Client: Which surface of the target does this nanobody cover?

The target is a pectinesterase inhibitor domain-containing protein from Brassicales: MVCFYSSYAYIMINIVAFLLLSRWSSATAKSMISSQILMKGTTCPFPSLLISKACKGTASISSQEQECIESLTFNRHTASASTVFELAKVSLSLAMEKAEHTMILIGSPIKPCFKSCAENYKDSVAEGLKKAEWSMEKGDLDETDDELSLARDAADYCHMVLSVDPDDARSPIFSANRDVYNHITYAMSVADLL

The starting nanobody is: QVQLVESGGGLVQAGGSLRLSCTASGRTSSPYYMAWFRQAPGKEREFLATVSWKTGSTYYMDSVKGRFTISRDKGKNTVYLQMDSLKPEDTAVYYCTASSGFSNGKEYWGQGTQVTVSS

Computed backbone of the complex, before any changes:
Amino acid sequence: MVCFYSSYAYIMINIVAFLLLSRWSSATAKSMISSQILMKGTTCPFPSLLISKACKGTASISSQEQECIESLTFNRHTASASTVFELAKVSLSLAMEKAEHTMILIGSPIKPCFKSCAENYKDSVAEGLKKAEWSMEKGDLDETDDELSLARDAADYCHMVLSVDPDDARSPIFSANRDVYNHITYAMSVADLL
Amino acid sequence: QVQLVESGGGLVQAGGSLRLSCTASGRTSSPYYMAWFRQAPGKEREFLATVSWKTGSTYYMDSVKGRFTISRDKGKNTVYLQMDSLKPEDTAVYYCTASSGFSNGKEYWGQGTQVTVSS
């Protein structure tokens, strides 16, 4: 299913978030949310206020915020989360799923750049995310952030080495690893709300 | 605050060797990786080599593979670049960088160290 948000829908999401943060009347905010629902003549699902708020922290650039909103809105588990903690756990679980997929794609490669990625992926990305999940469950937010940051740096390492040769940058592994990096970033932005 | 300090550059004749070092400071933790780049006048900054801190995994640009060797001292947050069989084409400012998590999400470069290879 292919969907996109128009510039108008994106503006409306930000206006609603602003009204809630500025202590504007909840009736005004509810009316604007209803208008978003009524403009649902597109096939796009309406992002939750929770996802919209969390994704504002992803980047200094608006394209990363929009990618975050779309990614979390189009996954039924993250879209249905009703608390910050629930969204954080499901977002982290989604990042872990992406890491596992990427690890399978990497396999046991011979080419040096993919081999270098493989040597770091299991223990630094996949296991790092498991450590983050454990610490998040225990309420240790500093350790959670540290483990997520290290896992993202491990994915960044793979991104860097695969970027050197244009042929490697076209590999399915390159795209899969970028997806891992992005989903760790989303989980970090959600966890920052805890 | 994070600092990256390169050293070891200089003037060397073609065929010669140099050893660059870069120390990352300002945090008690180690970076996930460190890497070397270079920039010749009028050209874009070019990746050379990287090493992962935890596993020791390395990766080299094809143009320097076999001539350059990256290594690390885990205890000192220091990365080295041993450059052998130097060519005039290796003349550039050499920079190190560390993984973005070590630098609080900011991309940090050292000041660079000049390497000049004369014929």
């Amino acid at each position: 299913m292919v969907c996109f948000y128009s510039s108008y829908a994106y503006i409306m999401i930000n206006i609603v978030a602003f009204l809630l943060l500025s202590r504007w009347s909840s009736a005004t905010a509810k009316s604007m949310i209803s208008s978003q629902i009524l403009m649902k003549g597109t096939t796009c699902p309406f992002p939750s206020l929770l996802i919209s708020k969390a994704c504002k922290g992803t980047a200094s650039i608006s394209s990363q915020e929009q990618e975050c909103i779309e990614s979390l809105t189009f996954n039924r588990h993250t879209a249905s989360a009703s608390t910050v903690f629930e969204l954080a756990k499901v977002s982290l679980s989604l990042a872990m799923e992406k890491a596992e997929h990427t690890m399978i794609l990497i396999g046991s490669p011979i080419k040096p750049c993919f081999k270098s990625c493989a040597e770091n992926y299991k223990d630094s990305v996949a296991e790092g995310l498991k450590k983050a999940e454990w610490s998040m469950e225990k309420g240790d937010l500093d350790e959670t952030d540290d483990e997520l940051s290290l896992a993202r740096d491990a994915a960044d390492y793979c991104h860097m080495v695969l970027s050197v040769d244009p042929d490697d940058a076209r590999s399915p592994i390159f795209s899969a690893n970028r997806d891992v990096y992005n989903h760790i970033t989303y989980a970090m932005s959600v966890a920052d709300l805890l | 605050q994070v600092q990256l300090v390169e050293s070891g550059g200089g003037l060397v004749q073609a065929g010669g060797s140099l050893r660059l070092s870069c120390t990352a400071s300002g945090r008690t933790s180690s970076p996930y990786y460190m890497a070397w780049f270079r920039q010749a006048p009028g050209k874009e900054r070019e990746f050379l080599a990287t090493v992962s801190w935890k596993t020791g995994s390395t990766y080299y640009m094809d143009s320097v593979k076999g001539r350059f060797t990256i290594s690390r001292d885990k205890g000192k947050n220091t990365v080295y670049l041993q450059m052998d069989s130097l060519k005039p084409e290796d003349t550039a400012v050499y920079y190190c960088t560390a993984s973005s998590g070590f630098s609080n999400g900011k991309e940090y470069w050292g000041q660079g160290t000049q390497v000049t290879v004369s014929s």

Consultant: It covers a helical face, where the target's polar Asn120, Asp153 and Asp156 lie alongside Tyr157 and the nonpolar Met160, Val161 and Val164. All structures and outcomes here are computed predictions, untested by experiment. Numbering runs sequentially along each chain, with no antibody scheme. Every swap is made in the binder, starting from the best design so far, called the parent.

Client: Ser100, in the CDR3 loop, only grazes target Asp153 and Asp156. How should Ser100Leu rank against the parent?

Consultant: Below it, by prediction. No reliable binding arrangement emerges, so the cause is uncertain, though a greasy leucine may sit poorly beside two carboxylates.

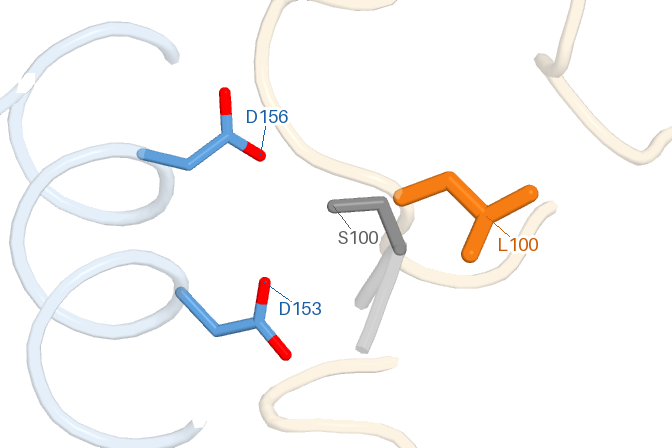
Ser100Leu near target Asp153 and Asp156, with the old side chain gray, the new one orange and target residues blue. The close-ups each come from a single predicted structure, whose polar contacts are dashed; only those that persist from model to model count as bonds in the text.

Client: Tyr32 in CDR1 hydrogen-bonds to target Asn120 and Ser124 and rests against Asp153, Ala154 and Tyr157. Does Tyr32Gly hurt binding?

Consultant: No, it is predicted to help greatly, and this becomes the parent. Glycine only brushes target Asp153 and Tyr157, but binder Ser57 now meets Tyr157, and binder Lys54 no longer sits near the like-charged target Lys131. Removing the ring may let neighboring CDR2 settle better, outweighing the lost bonds.

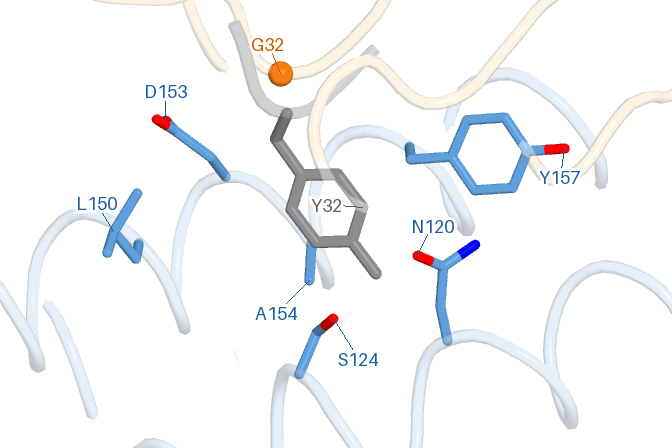
Tyr32Gly with target Asn120, Ser124, Asp153 and Tyr157.

Client: Given how lightly Gly32 touches those two residues, could Gly32Ile weaken the interaction?

Consultant: Yes, it is expected to weaken it sharply. Isoleucine reaches target Asp153 and Asp156, but binder Tyr33 and Phe37 lose their respective contacts with target Asp156 and Met160. Bulk here seems to prop the surfaces apart.

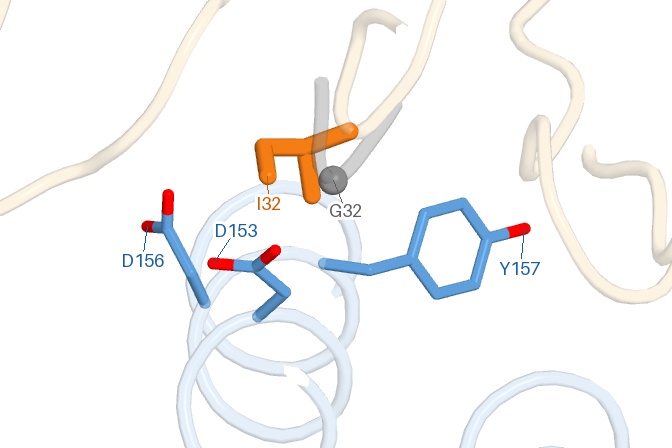
Gly32Ile with target Asp153, Asp156 and Tyr157.

Client: Next door, Tyr33 lies against target Asp156, Tyr157 and Met160. Where does Tyr33Leu rank?

Consultant: Far below the parent in predicted binding, with no dependable placement on the target. Leucine probably cannot replace the broad ring that spans this partly polar, partly greasy patch.

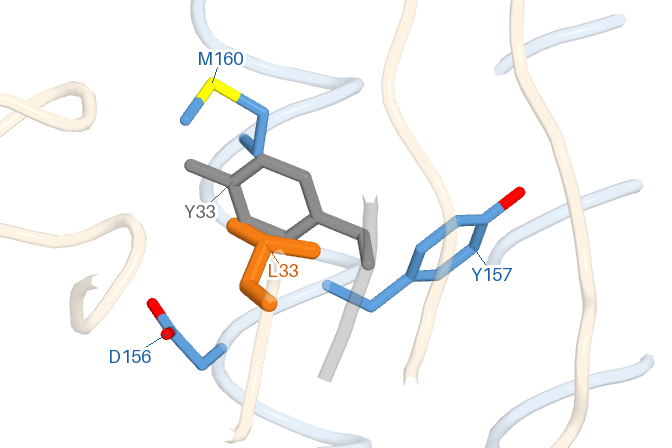
Tyr33Leu with target Asp156, Tyr157 and Met160.

Client: In CDR2, Ser52 and Thr55 hydrogen-bond to target Asn120, and Ser52 also touches Tyr157. In CDR3, Gly101 skims target Asp156 and Tyr181. Does combining Ser52Val, Thr55His and Gly101Leu hurt?

Consultant: Yes, modelled binding suffers badly. Valine keeps the contact with target Tyr157, histidine meets Asp123, and leucine finds no lasting partner. Losing both bonds to Asn120 may matter, but the blame cannot be assigned to one swap.

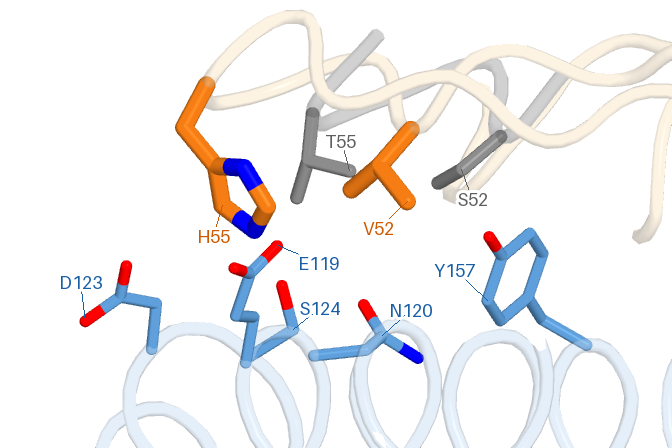
Ser52Val and Thr55His with target Asn120, Asp123 and Tyr157.

Client: Thr50 in CDR2 lightly touches target Tyr157, Met160 and Val161. Could Thr50Ser weaken binding when joined by Ser52Lys and Thr55Ile, at the two partners of target Asn120?

Consultant: Yes, a large loss is predicted, and the binder finds no convincing position. Both hydroxyls that served Asn120 are again gone, a plausible cause that this design does not isolate.

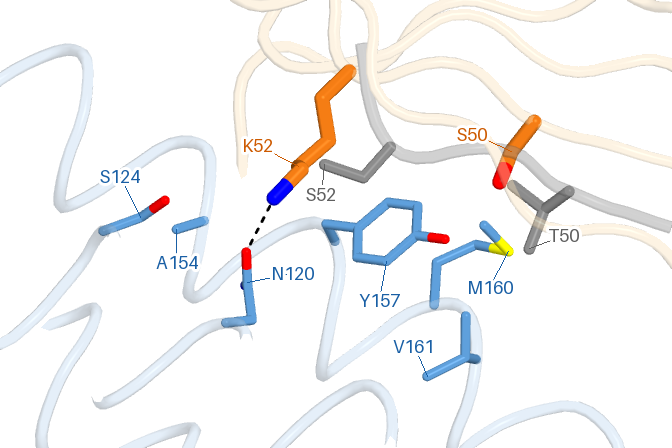
Ser52Lys and Thr50Ser with target Asn120, Tyr157 and Met160.

Client: Ser57 in CDR2 hydrogen-bonds to target Glu119 and meets Tyr157 through packing and a backbone hydrogen bond. How does Ser57Leu rank?

Consultant: About level in the predictions, so the parent stays. Leucine lies against target Glu119 and Asn120, while binder Ser52 loses its bond to Asn120. New packing may offset the lost polar contacts.

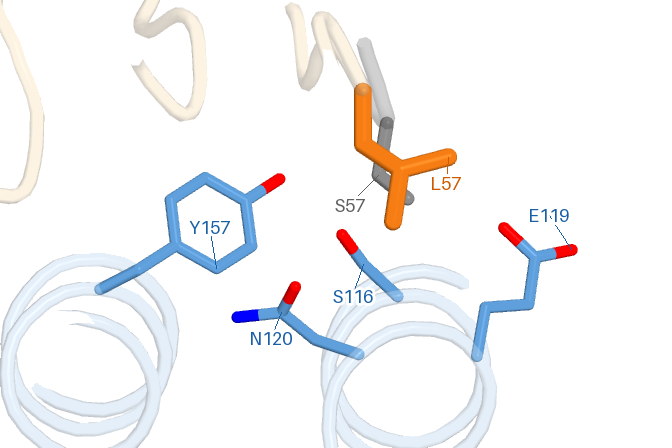
Ser57Leu with target Glu119, Asn120 and Tyr157.

Client: Does Ser57Asn, a polar swap of that same serine, hurt binding?

Consultant: No, computed binding is essentially unchanged, and serine stays. Asparagine preserves the bonds to target Glu119 and Tyr157, though binder Ser52 again lets go of Asn120. The position appears tolerant of different chemistries.

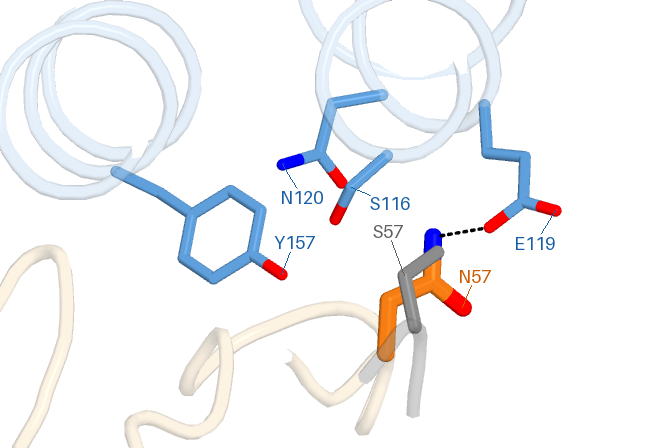
Ser57Asn with target Glu119, Asn120 and Tyr157.

Client: Phe102 in CDR3 nestles against target Asp156, His159 and Tyr181, with a backbone hydrogen bond to Tyr181. Could Phe102Ile weaken the interaction?

Consultant: Unlikely; it is predicted to strengthen it, and this becomes the parent. Isoleucine keeps those contacts and adds target Arg178, while binder Ser103 reaches target Gln64. The branched side chain may seat this version of the loop better, although binder Ser52 and Ser57 each lose a hydrogen bond.

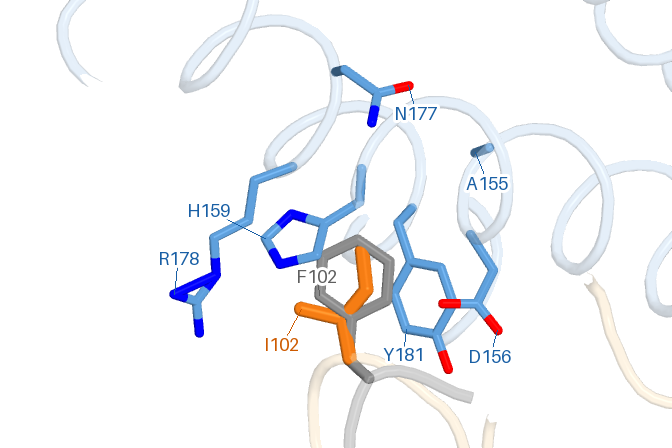
Phe102Ile with target Asp156, His159, Arg178 and Tyr181.

Client: Tyr33 still spans target Asp156, Tyr157 and Met160. Where does Tyr33Arg stand against the new parent?

Consultant: Far below it, as modelled. Arginine forms a salt bridge with target Asp156 and still touches Met160, but loses Tyr157. The binder shifts, and its Phe47 leaves target Val164. Pairing charges apparently cannot make up for the fit the ring provides.

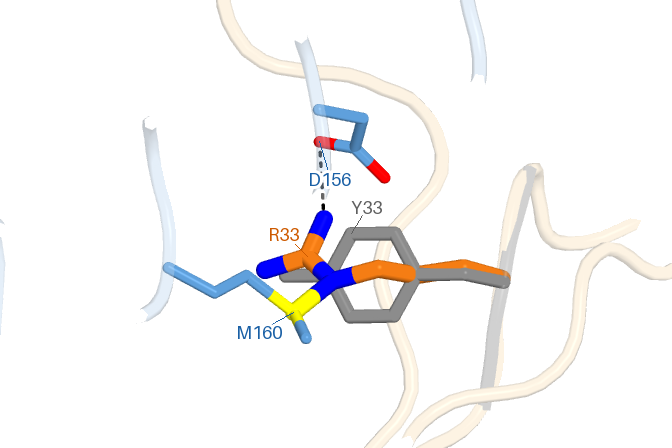
Tyr33Arg with target Asp156 and Met160.

Client: Gly32 skims target Asp153, Asp156 and Tyr157, binder Lys54 leans on target Leu150, and binder Ser103 on target Gln64. Do Gly32Ile, Lys54Asp and Ser103Asn together hurt?

Consultant: Yes, predicted binding drops steeply, leaving no trustworthy complex to inspect. Gly32Ile is damaging by itself in the earlier parent and may suffice here; the other two swaps cannot be judged separately.

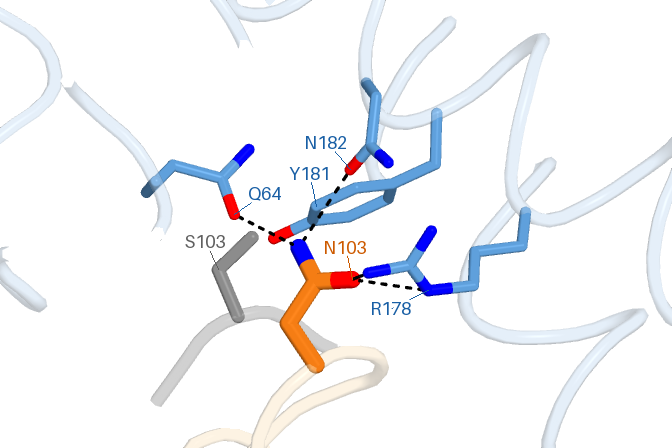
Ser103Asn with target Gln64, Arg178, Tyr181 and Asn182.

Client: Thr50 now rests on target Met160. Could Thr50Ile weaken binding?

Consultant: Yes, weaker binding is expected. Isoleucine touches target Tyr157, Met160 and Val161, but binder Phe47, Ser57 and Ser99 lose their respective contacts with Met160, Tyr157 and Asp156. The larger side chain seems to gain its packing at its neighbors' expense.

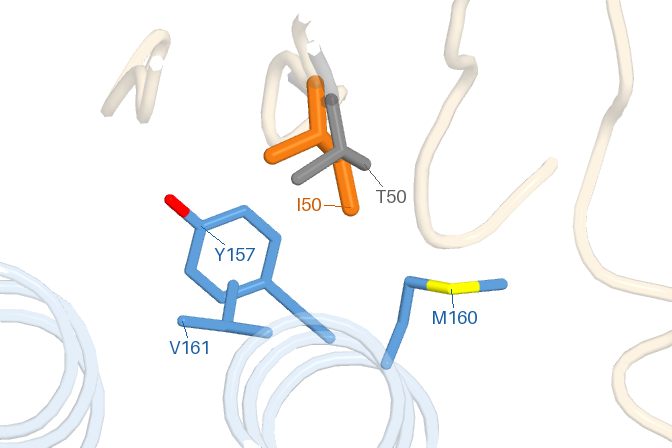
Thr50Ile with target Tyr157, Met160 and Val161.

Client: In CDR3, Ser100 has no steady partner, Ile102 touches target Asp156, His159, Arg178 and Tyr181, and Ser103 touches target Gln64. How does a design with Ser100Arg, Ile102Phe and Ser103Arg rank?

Consultant: Above the parent in predicted binding, so all three swaps carry forward. Arg103 forms a salt bridge with target Glu67, hydrogen-bonds to Asn182, makes a backbone bond with Gln64, and lies along Gln64 and Tyr181. Binder Phe102 sits against target His159, Arg178 and Tyr181, with a backbone bond to Asp156, while binder Arg100 holds no lasting contact. This network plausibly outweighs having Arg103 near the target's positive Arg178, though the gain belongs to the combination.

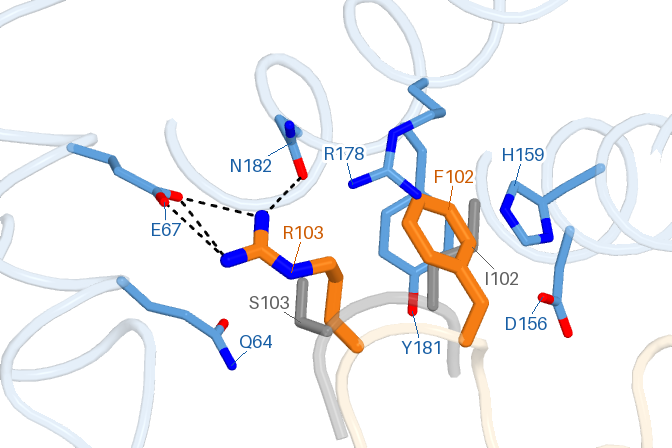
Ile102Phe and Ser103Arg with target Gln64, Glu67, His159, Arg178 and Tyr181.

Client: Tyr59 in CDR2 covers target Pro112, Cys113, Val161 and Val164. Does Tyr59Trp hurt?

Consultant: Yes, severely, according to the prediction. Tryptophan ends up on a different patch, target Asp153, Ala154 and Tyr157, and binder Ser57 loses its bonds to Glu119 and Tyr157. The double ring is probably too large for the original nonpolar niche.

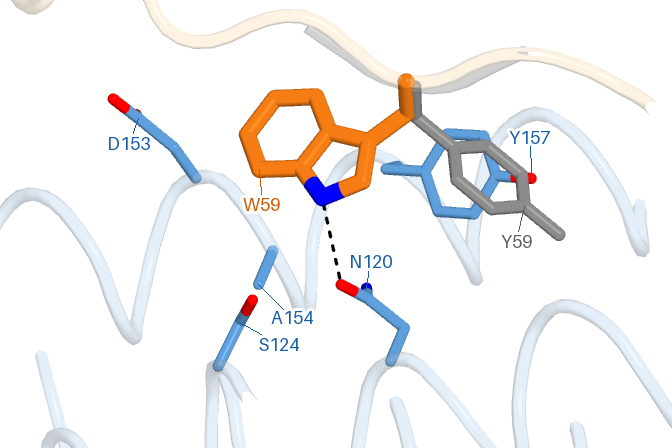
Tyr59Trp with target Asp153, Ala154 and Tyr157.

Client: Gly32 remains in faint contact with target Asp153 and Tyr157. Could Gly32Arg weaken the interaction?

Consultant: Yes, it is predicted to weaken it greatly, with no well-defined docking. Despite the nearby acids, a lack of room is the likely problem, consistent with tyrosine and isoleucine here.

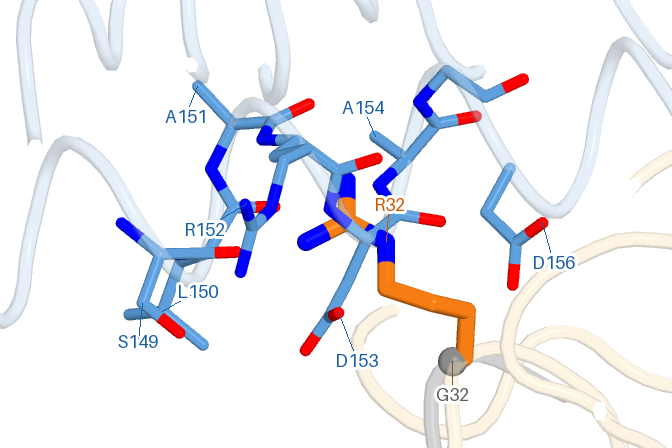
Gly32Arg with target Arg152, Asp153 and Asp156.

Client: Binder Tyr33, Thr50 and Ser52 all touch target Tyr157. Tyr33 also meets target Asp156 and Met160, and Ser52 bonds to Asn120. Where do Tyr33Leu, Thr50Trp and Ser52Lys together rank?

Consultant: Far below the parent, by prediction, and without a credible bound arrangement. Tyr33Leu is already costly alone, and two bulkier neighbors may add crowding around target Tyr157.

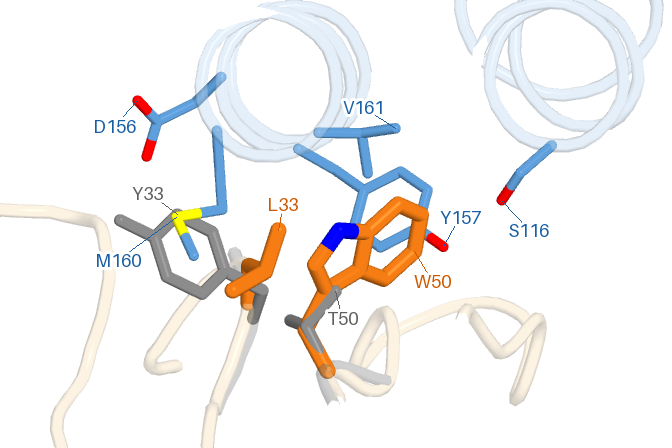
Tyr33Leu and Thr50Trp with target Asp156, Tyr157 and Met160.

Client: Gly101 just brushes target Asp156 and Tyr181. Does Gly101Tyr hurt binding?

Consultant: Yes, the computed loss is large. Tyrosine only grazes target Ser149, Arg152 and Asp153, while binder Phe102 loses its hold on target Asp156, His159 and Arg178. Glycine may allow a backbone turn that puts its neighbor in place.

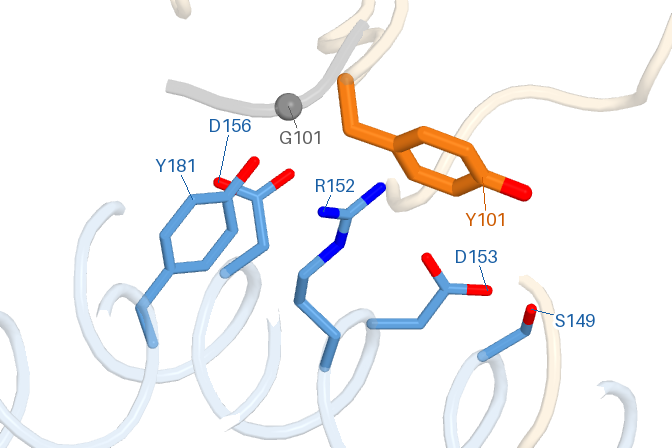
Gly101Tyr with target Ser149, Arg152, Asp153 and Asp156.

Client: The parent's Phe102 touches target His159, Arg178 and Tyr181 and has its backbone bond to Asp156. Could Phe102Ile weaken binding in this setting?

Consultant: Yes, a large loss is expected, although the same swap helps in the earlier loop. Isoleucine keeps only target His159 and Tyr181. With arginines replacing serines at binder positions 100 and 103, the loop may sit differently and need the ring's longer reach.

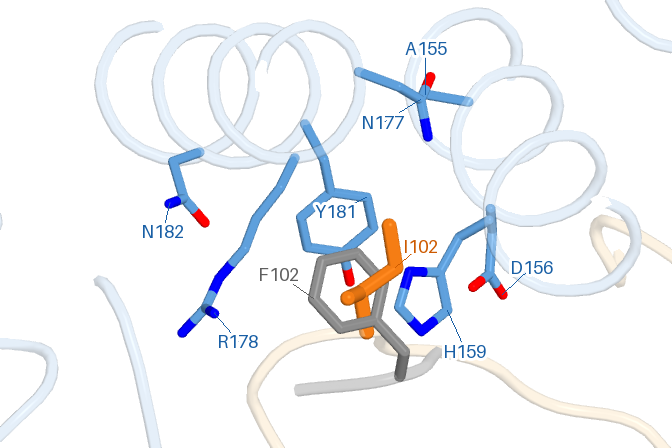
Phe102Ile with target Asp156, His159, Arg178 and Tyr181.

Client: Which design comes out best overall?

Consultant: The one carrying Tyr32Gly, Ser100Arg and Ser103Arg, with the original Phe102 restored. It is predicted to bind far better than the start, and its interface is modelled with confidence.

Its sequence is: QVQLVESGGGLVQAGGSLRLSCTASGRTSSPGYMAWFRQAPGKEREFLATVSWKTGSTYYMDSVKGRFTISRDKGKNTVYLQMDSLKPEDTAVYYCTASRGFRNGKEYWGQGTQVTVSS

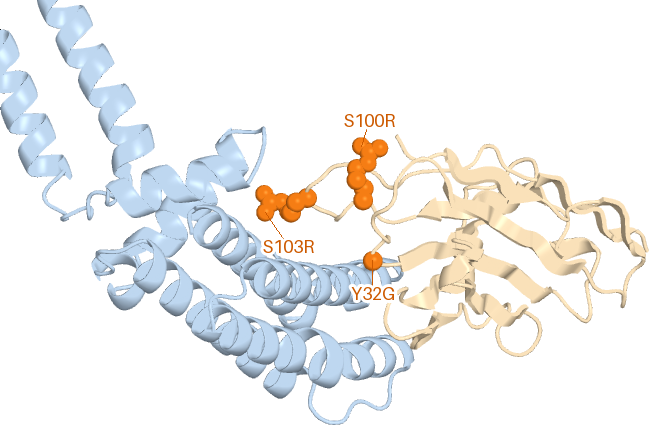
The final complex, with the target pale blue, the binder pale orange and side chains that differ from the start as orange spheres.

Client: What does this target want from a binder?

Consultant: The predictions favor aromatic cover over its nonpolar surface: binder Tyr33 on target Tyr157 and Met160, framework Phe37 and Phe47 on Met160, and binder Tyr59 among target Pro112, Cys113, Val161 and Val164. Small hydroxyl side chains at binder positions 52 and 55 suit target Asn120, though that evidence comes from combined swaps. Position 57 accepts serine, asparagine or leucine.

In CDR3, they favor Phe102 against target His159, Arg178 and Tyr181, together with Arg103 reaching target Glu67 and Asn182. The better side chain at 102 depends on the surrounding loop, and Arg100 has no demonstrated role of its own.

They also favor leaving room, with glycine at binder positions 32 and 101 and threonine over isoleucine at 50. Avoid bulk at those sites, leucine or arginine at 33, and tryptophan at 59. On this surface, a new contact seldom pays in predicted binding if it dislodges the aromatic residues that carry the interface.